The target is a gamma-glutamylcyclotransferase family protein from Opitutaceae.

Target sequence: MTRLFVYGTLKRGCKNHHHIAGQTYLGEARTAGGYRLYDLGDYPGMVAAPDDRDGVTGELWEVDDRALTHLDDFEGVNEGLYLRAPINLVNTTASETASAHTYLYARATAGCAVIGTTWTE

Starting nanobody, numbered sequentially along the chain: QVQLVESGGGLVQAGGSLRLSCAASESTFIIFYMGWFRQAPGPEREFVATIQISGGSTYYRNSVKGRFTISRDNAKNTVYLQMNNMKPEDTAVYYCAALAAAVDDEDYQNLYWGQGTQVTVSS

Co-folded model of the target and the binder:
Amino acid sequence: MTRLFVYGTLKRGCKNHHHIAGQTYLGEARTAGGYRLYDLGDYPGMVAAPDDRDGVTGELWEVDDRALTHLDDFEGVNEGLYLRAPINLVNTTASETASAHTYLYARATAGCAVIGTTWTE
Amino acid sequence: QVQLVESGGGLVQAGGSLRLSCAASESTFIIFYMGWFRQAPGPEREFVATIQISGGSTYYRNSVKGRFTISRDNAKNTVYLQMNNMKPEDTAVYYCAALAAAVDDEDYQNLYWGQGTQVTVSS
Repeated sequence: MTRLFVYGTLKRGCKNHHHIAGQTYLGEARTAGGYRLYDLGDYPGMVAAPDDRDGVTGELWEVDDRALTHLDDFEGVNEGLYLRAPINLVNTTASETASAHTYLYARATAGCAVIGTTWTE
Repeated sequence: QVQLVESGGGLVQAGGSLRLSCAASESTFIIFYMGWFRQAPGPEREFVATIQISGGSTYYRNSVKGRFTISRDNAKNTVYLQMNNMKPEDTAVYYCAALAAAVDDEDYQNLYWGQGTQVTVSS
């Protein structure tokens, strides 16, 4: 099982949620500062941004290995579209030493609009 | 552009150890994350490990947890993958990757790849 932070179209009520819906929802979460959210057209991308202080809102899920393999394929990890990487979260219940992970957008963001803290549909 | 040079690959017996290195050279980029991927003979490159450069946080593929350790020497712009208790299924070309952006324009990030280094685990 892997703790996965999702912030975009995989969130509840968003268009691609069905890819994660069978997994365990752990609650709302927010990244620490140092991340920025971009509008990439049909979906958002979160990138590292050391000067950004606001953080990105999203959801924390517990995901089994089969679902994680599917999500990696959906997110284009093998093609370098998104990178699965550790993420610093705030406002989460700490009960284990397990770290949270997310999908960071791994392509250029030139010309893309900055979204505030939250992707909505 | 970030250039990544891997070294340390080779042949090892099952149960043995290898240490891979990846030196990043850049003049105008900030590196946010570095990591390792691998590709066996067959269709898919797979994630192995990542490290967050500023915070040192690490993440591993489940099948390598407890056997592999990613680390970084910030002074040398180098990341390492220490691979212990190696198994034949670890045989692959290992690629270093870096998520980085130009120092003047963080919006212009990309994922950069090394050329790969062969690791072969014999039984």

All structures and binding effects described here are computed predictions, not experimental measurements.

Problem: In CDR3, the binder's Leu111 rests against the target's Gly80 and Ala106 and pairs with Ala106 backbone to backbone. What does L111A do?

Solution: The variant is predicted to bind more weakly, and the model cannot place it reliably. Alanine keeps the backbone groups, so the likely loss is leucine's nonpolar bulk. The starting sequence remains the working design.

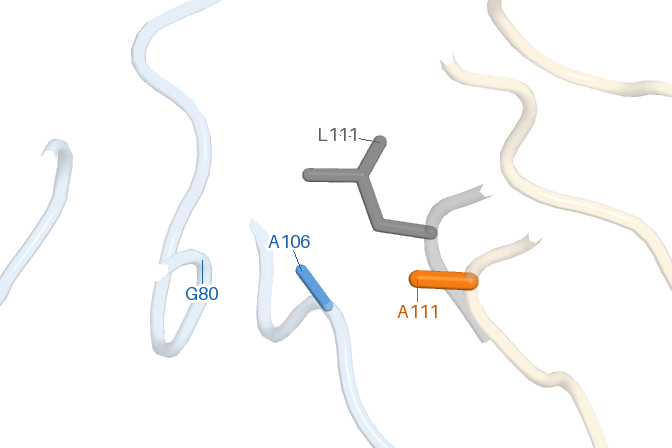
L111A beside the target's Gly80 and Ala106, with the old side chain gray, the new one orange and target residues blue. The close-ups each come from a single predicted structure, whose polar contacts are dashed; the text goes by what most predictions agree on, which may be fewer bonds.

Problem: The binder's Thr50, in CDR2, lies against the target's Leu83. How does T50Y fare?

Solution: It is predicted to bind much more tightly and becomes the working design. Tyr50 still covers Leu83 and also hydrogen-bonds to the backbone of the target's Ala106. The pose shifts: the binder's Phe47 meets the target's Glu79 and Gly80, while the binder's Tyr33 loses its hold on the target's Tyr35 and Pro86. Tyrosine's longer reach may support this different fit.

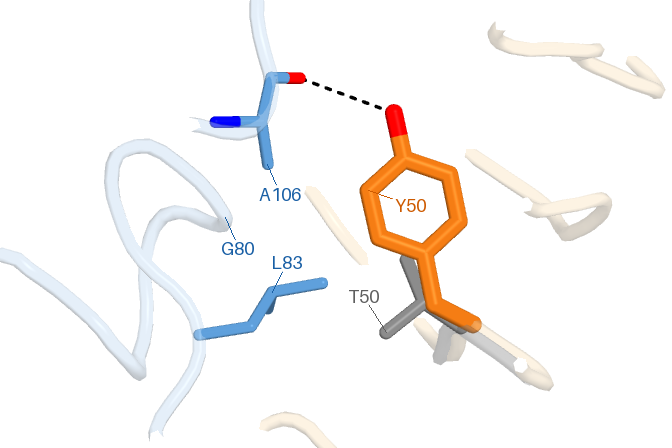
T50Y near the target's Gly80, Leu83 and Ala106, with the old binder laid onto the new pose.

Problem: The binder's Ile30, in CDR1, has no stable contact, while its Tyr50 touches the target's Leu83 and Ala106. What follows from I30L + Y50T?

Solution: This pair is predicted to bind worse and is dropped. Leu30 only grazes the target's Pro50, and Thr50 hydrogen-bonds to the backbone of the target's Arg84. The binder's Tyr33 regains contacts, but its Phe47 loses those just acquired. Undoing the previous step probably costs more than Leu30 offers.

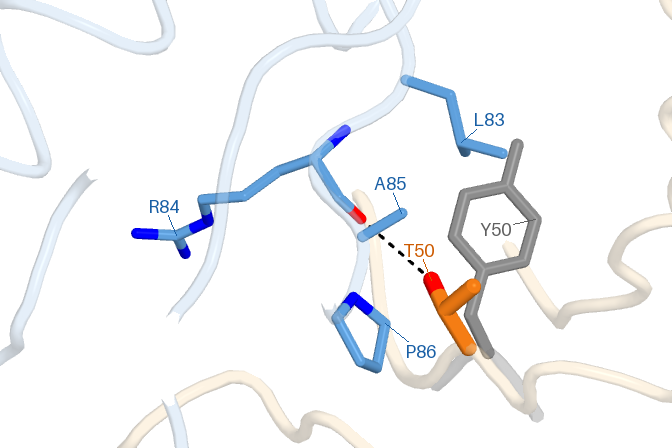
Y50T near the target's Leu83, Arg84, Ala85 and Pro86, with the old binder laid onto the new pose.

Problem: Alongside the binder's Tyr50, its Tyr59 leans on the target's Leu83 and Arg84 and hydrogen-bonds to the Arg84 backbone. What about Y50T + Y59S?

Solution: The model makes this variant far more likely to bind, and it becomes the working design. Ser59 hydrogen-bonds to the target's Arg84 and His101 and touches Ala85. In the shifted pose, Thr50 bonds to the Arg84 backbone, and the binder's Tyr33 recovers its bonds to the target's Tyr35 and Pro86.

This sequence differs from the start only by Y59S, so serine accounts for the gain over the start. A small hydroxyl side chain may let CDR2 settle closer to the target's strand.

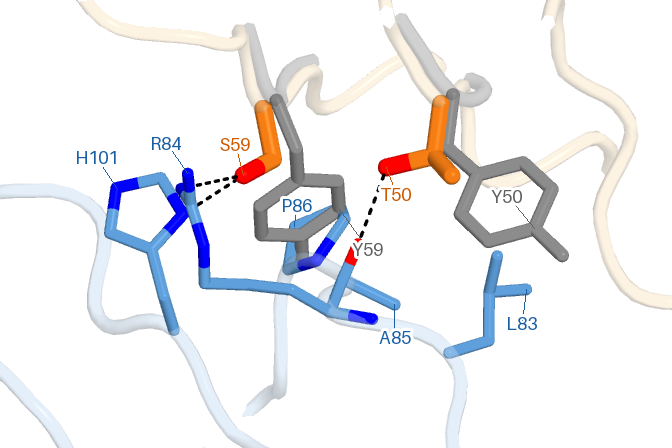
Y50T + Y59S near the target's Leu83 to Pro86 and His101, with the old binder laid onto the new pose.

Problem: In CDR3, the binder's Glu106 brushes the target's Arg36. Its Asp107 forms a salt bridge with Arg36 and hydrogen-bonds to the target's Tyr38 and Thr109. Does E106T + D107H change the prediction?

Solution: The pair is predicted to be harmless but no better, and is not kept. His107 retains the bonds to Tyr38 and Thr109 and rests on Tyr38, while Thr106 meets the target's Pro50. Either the salt bridge contributes little or the new packing offsets its loss.

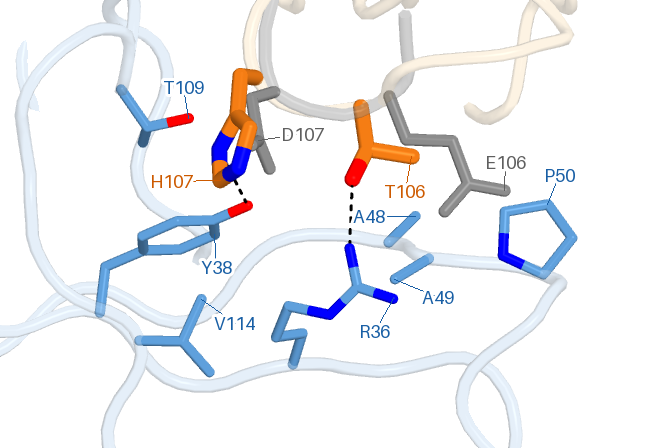
E106T + D107H among target residues including Arg36, Tyr38, Pro50 and Thr109.

Problem: The binder's Thr50 contacts the target's Leu83 and Arg84. Its Gln109 sits against the target's Val47 and hydrogen-bonds to the backbone of Tyr105 and Arg107. What happens with T50D + Q109I?

Solution: Predicted binding is much weaker, with no dependable pose, so the working design stands. Aspartate would put a charge beside nonpolar Leu83, and isoleucine's side chain cannot make hydrogen bonds. Either edit could be responsible.

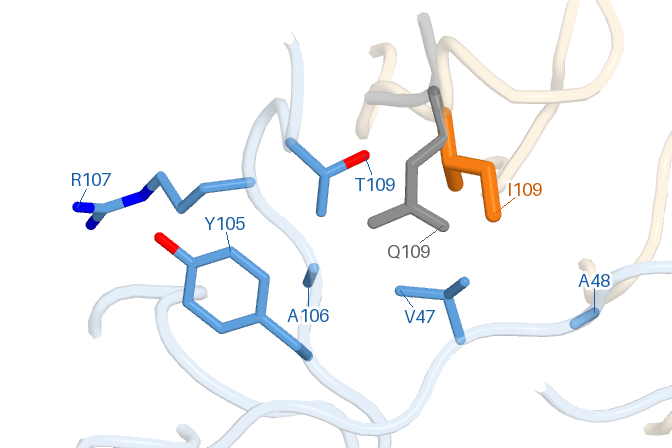
Q109I near the target's Val47, Tyr105 and Arg107, with the variant laid onto the earlier pose.

Problem: The binder's Tyr108 lies on the target's Ala110. What is the effect of Y108D?

Solution: It is predicted to bind about as well and is not adopted. Asp108 skims the target's Ala108 to Ala110, and the binder's Gln109 switches backbone partners to the target's Ala48 and Ala108. The aromatic ring appears dispensable.

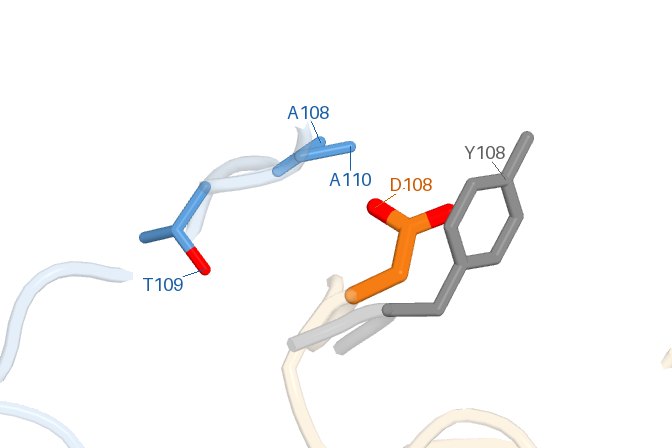
Y108D beside the target's Ala108, Thr109 and Ala110.

Problem: The binder's Ser59 hydrogen-bonds to the target's Arg84 and His101 and touches Ala85. How does S59L compare?

Solution: By the model, it is less likely to bind, so serine stays. Leu59 presses against the same residues and Pro86, but serine's hydrogen bonds disappear, as does the bond from the binder's Tyr60 backbone to Arg84. Together with the tyrosine result, this suggests that the site prefers a small polar group to bulk.

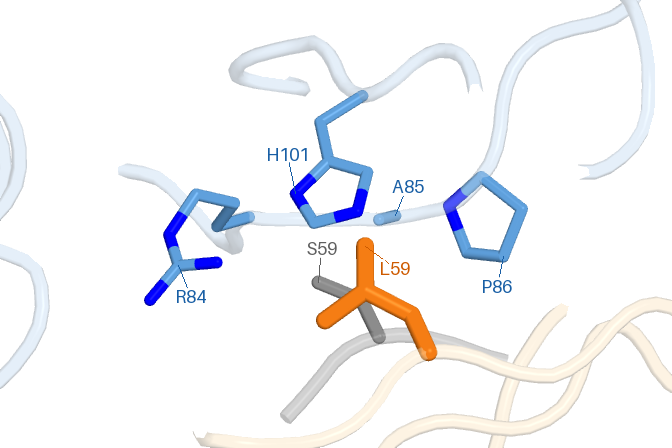
S59L against the target's Arg84, Ala85, Pro86 and His101.

Problem: The binder's Phe32 covers the target's Ala48 and Pro50, and its Gln109 engages the target's Val47, Tyr105 and Arg107. Where does F32E + Q109N lead?

Solution: The pair is predicted to be helpful and enters the working design. Asn109 preserves glutamine's contacts with a shorter amide. Glu32 hardly reaches Ala48, but the binder's Ile30 now rests on Pro50, and its Tyr33 packs against the target's Tyr35 and Ala48. Removing the phenyl ring may make room for these neighbours, though neither edit is tested alone.

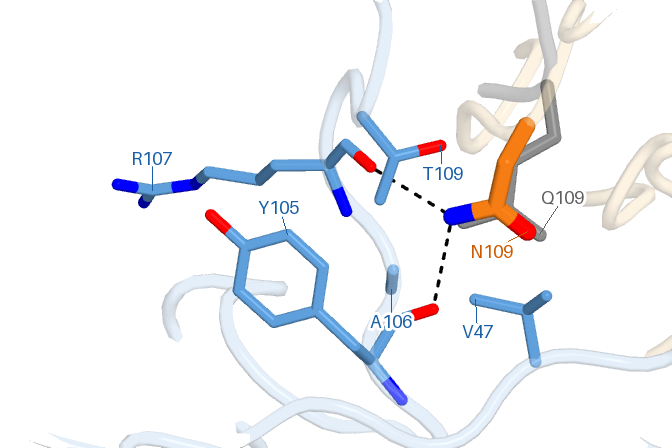
Q109N beside the target's Val47, Tyr105 and Arg107.

Problem: The binder's Ile30 touches the target's Pro50, and its Ser57 touches the target's Pro86. What does I30L + S57Y bring?

Solution: Predicted binding is essentially unchanged, and the edits are left behind. Leu30 keeps the Pro50 contact, while Tyr57 keeps Pro86 and extends to the target's Ala98. Both positions seem tolerant, and the extra contact brings no evident reward.

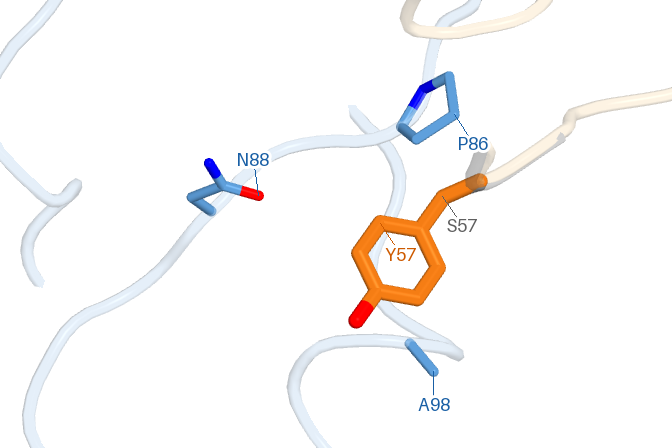
S57Y near the target's Pro86, Asn88 and Ala98.

Problem: The binder's Leu111 both touches the target's Ala106 and pairs with its backbone. How does L111F turn out?

Solution: The edit is predicted to be harmful, and leucine is retained. Phe111 still touches Ala106, but the backbone pairing is gone, along with contacts elsewhere, such as that between the binder's Phe37 and the target's Asn78. Since alanine also does worse, this spot probably needs a side chain of about leucine's size and shape.

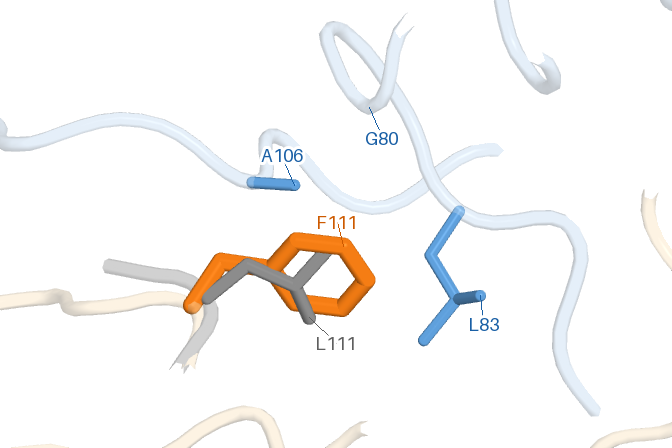
L111F near the target's Gly80, Leu83 and Ala106.

Problem: The binder's Tyr33 nestles among the target's Tyr35, Ala48, Ala85, Pro86 and Leu104, hydrogen-bonding to Tyr35 and the Pro86 backbone. Its Thr50 contacts the target's Leu83, Arg84 and Ala85. What comes of Y33S + T50P?

Solution: The variant is predicted to bind far worse, yields no trustworthy pose and is discarded. Serine is too short to fill tyrosine's place, while proline lacks threonine's hydroxyl and may distort the binder's strand. Their effects cannot be separated.

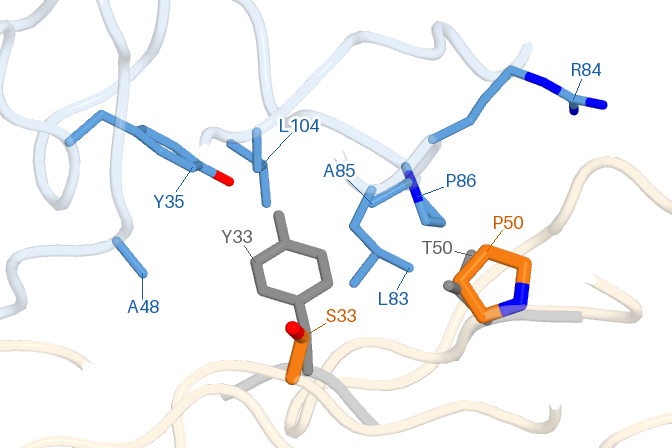
Y33S + T50P near the target's Tyr35, Ala48, Leu83 to Pro86 and Leu104, with the variant laid onto the earlier pose.

Problem: The binder's Asn110 makes only glancing contact with the target's Ala106, Arg107 and Ala108. What does N110W do?

Solution: Binding becomes much less likely, by the model, and no convincing pose emerges. Asparagine stays. Its faint contacts do not explain the drop, but tryptophan may crowd the target's loop or disturb the binder's Asn109 and Leu111 on either side.

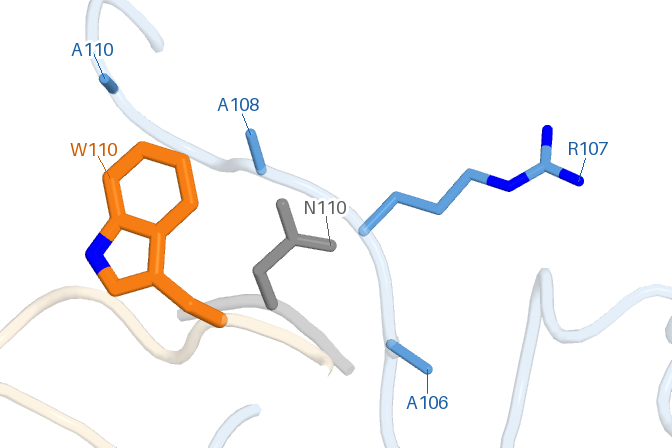
N110W near the target's Ala106, Arg107, Ala108 and Ala110, with the variant laid onto the earlier pose.

Problem: The binder's Gln52 hydrogen-bonds to the target's Tyr35 and lies against Pro86, while its Glu106 has no lasting contact. How does Q52D + E106P fare?

Solution: It is predicted to bind more weakly and is set aside. Asp52 loses the Tyr35 bond and scarcely reaches the target's Pro86 and Asn88, while Pro106 grazes the target's Arg36, Tyr38 and Thr109. The binder's Ile30 and Tyr33 also lose some packing. Aspartate may be too short, though proline could also be straining CDR3.

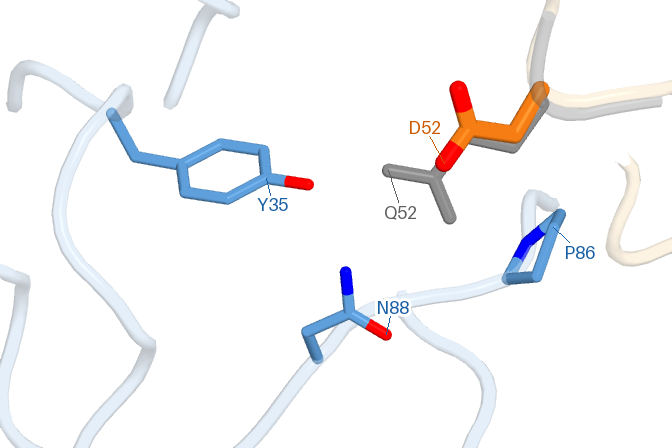
Q52D near the target's Tyr35, Pro86 and Asn88.

Problem: The binder's Thr58 lightly brushes the target's Pro86 and His101. Does T58S matter?

Solution: The edit is predicted to be harmless, without enough benefit to be kept. Ser58 makes the same faint contacts, and the binder's Ser59 now touches the target's Arg84 without hydrogen-bonding to it. Threonine's methyl group seems to contribute little.

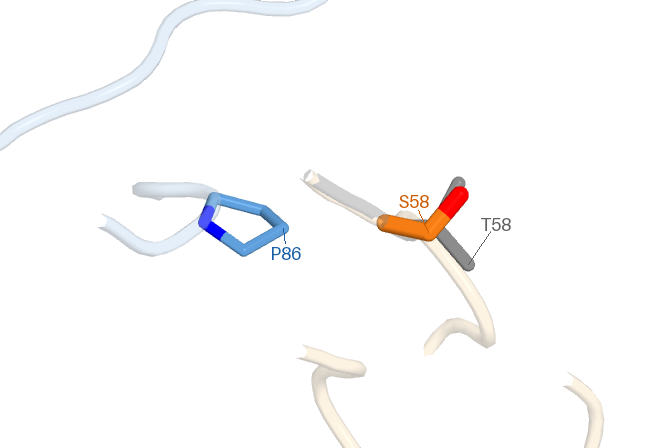
T58S beside the target's Pro86.

Problem: The binder's Tyr33 spans the target's patch around Tyr35, Pro86 and Leu104, and its Ser59 bonds to the target's Arg84 and His101. What is the result of Y33T + S59K?

Solution: Much weaker binding is predicted, and the model finds no settled pose, so the working design holds. Threonine cannot match the ring's reach, and lysine would bring a long, positive side chain next to Arg84. Both variants lacking Tyr33 do badly, which suggests it is an anchor, although each carries another edit.

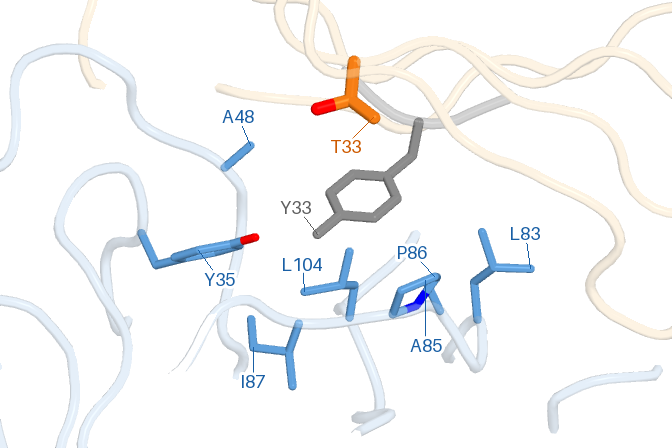
Y33T near the target's Tyr35, Ala48, Pro86 and Leu104, with the variant laid onto the earlier pose.

Problem: In CDR3, the binder's Leu99 sits among the target's Leu83, Leu104 and Ala106. What happens with L99F?

Solution: The variant is predicted to bind worse and is not carried forward. Phe99 keeps those contacts and adds the target's Val47 and Tyr105, while the binder's Phe37 loses the target's Asn78. The larger ring may overfill a space that leucine already suits.

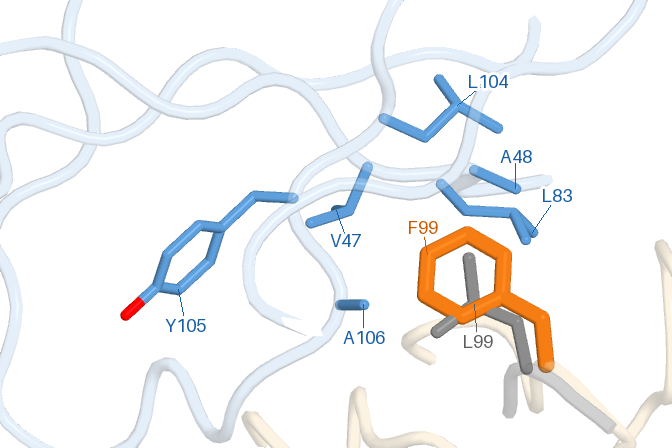
L99F among the target's Val47, Leu83, Leu104, Tyr105 and Ala106.

The best design overall is the one from step 9, carrying F32E + Y59S + Q109N. It is predicted to bind much more tightly than the start, with a confidently modelled interface.

Final sequence: QVQLVESGGGLVQAGGSLRLSCAASESTFIIEYMGWFRQAPGPEREFVATIQISGGSTSYRNSVKGRFTISRDNAKNTVYLQMNNMKPEDTAVYYCAALAAAVDDEDYNNLYWGQGTQVTVSS

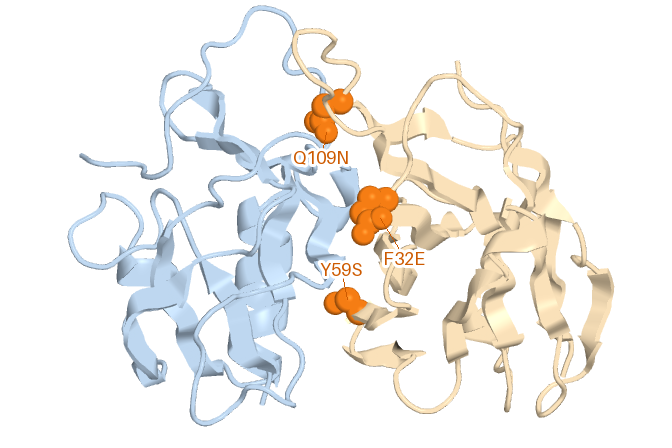
The final complex, with the target pale blue, the binder pale orange and side chains that differ from the start as orange spheres.

The predictions favor a binder that fits closely along the target's strand from Leu83 to Pro86. At binder position 33, that appears to call for tyrosine, whose ring and hydroxyl serve the patch around the target's Tyr35, Pro86 and Leu104. Position 59 does best with small, polar serine facing the target's Arg84 and His101. Threonine at 50 works with that serine, although tyrosine at 50 does better when 59 is also tyrosine. Glutamine at 52 supplies a further bond to the target's Tyr35.

In CDR3, the predictions favor leucine at 99 and 111 around the target's Ala106, and an amide at 109 to meet the backbone of the target's Tyr105 and Arg107, with asparagine there accompanied by glutamate at 32. Binder positions 30, 57, 58, 107 and 108 tolerate the substitutions tried, and 106 tolerates threonine.

The model argues against phenylalanine at 99 or 111, alanine at 111, tryptophan at 110 and bulk at 59. On the weaker evidence of paired edits, it also disfavors small residues at 33, aspartate or proline at 50, aspartate at 52, proline at 106 and isoleucine at 109. Across these steps, a close fit with well-placed hydrogen bonds tends to matter more to predicted binding than added contacts do.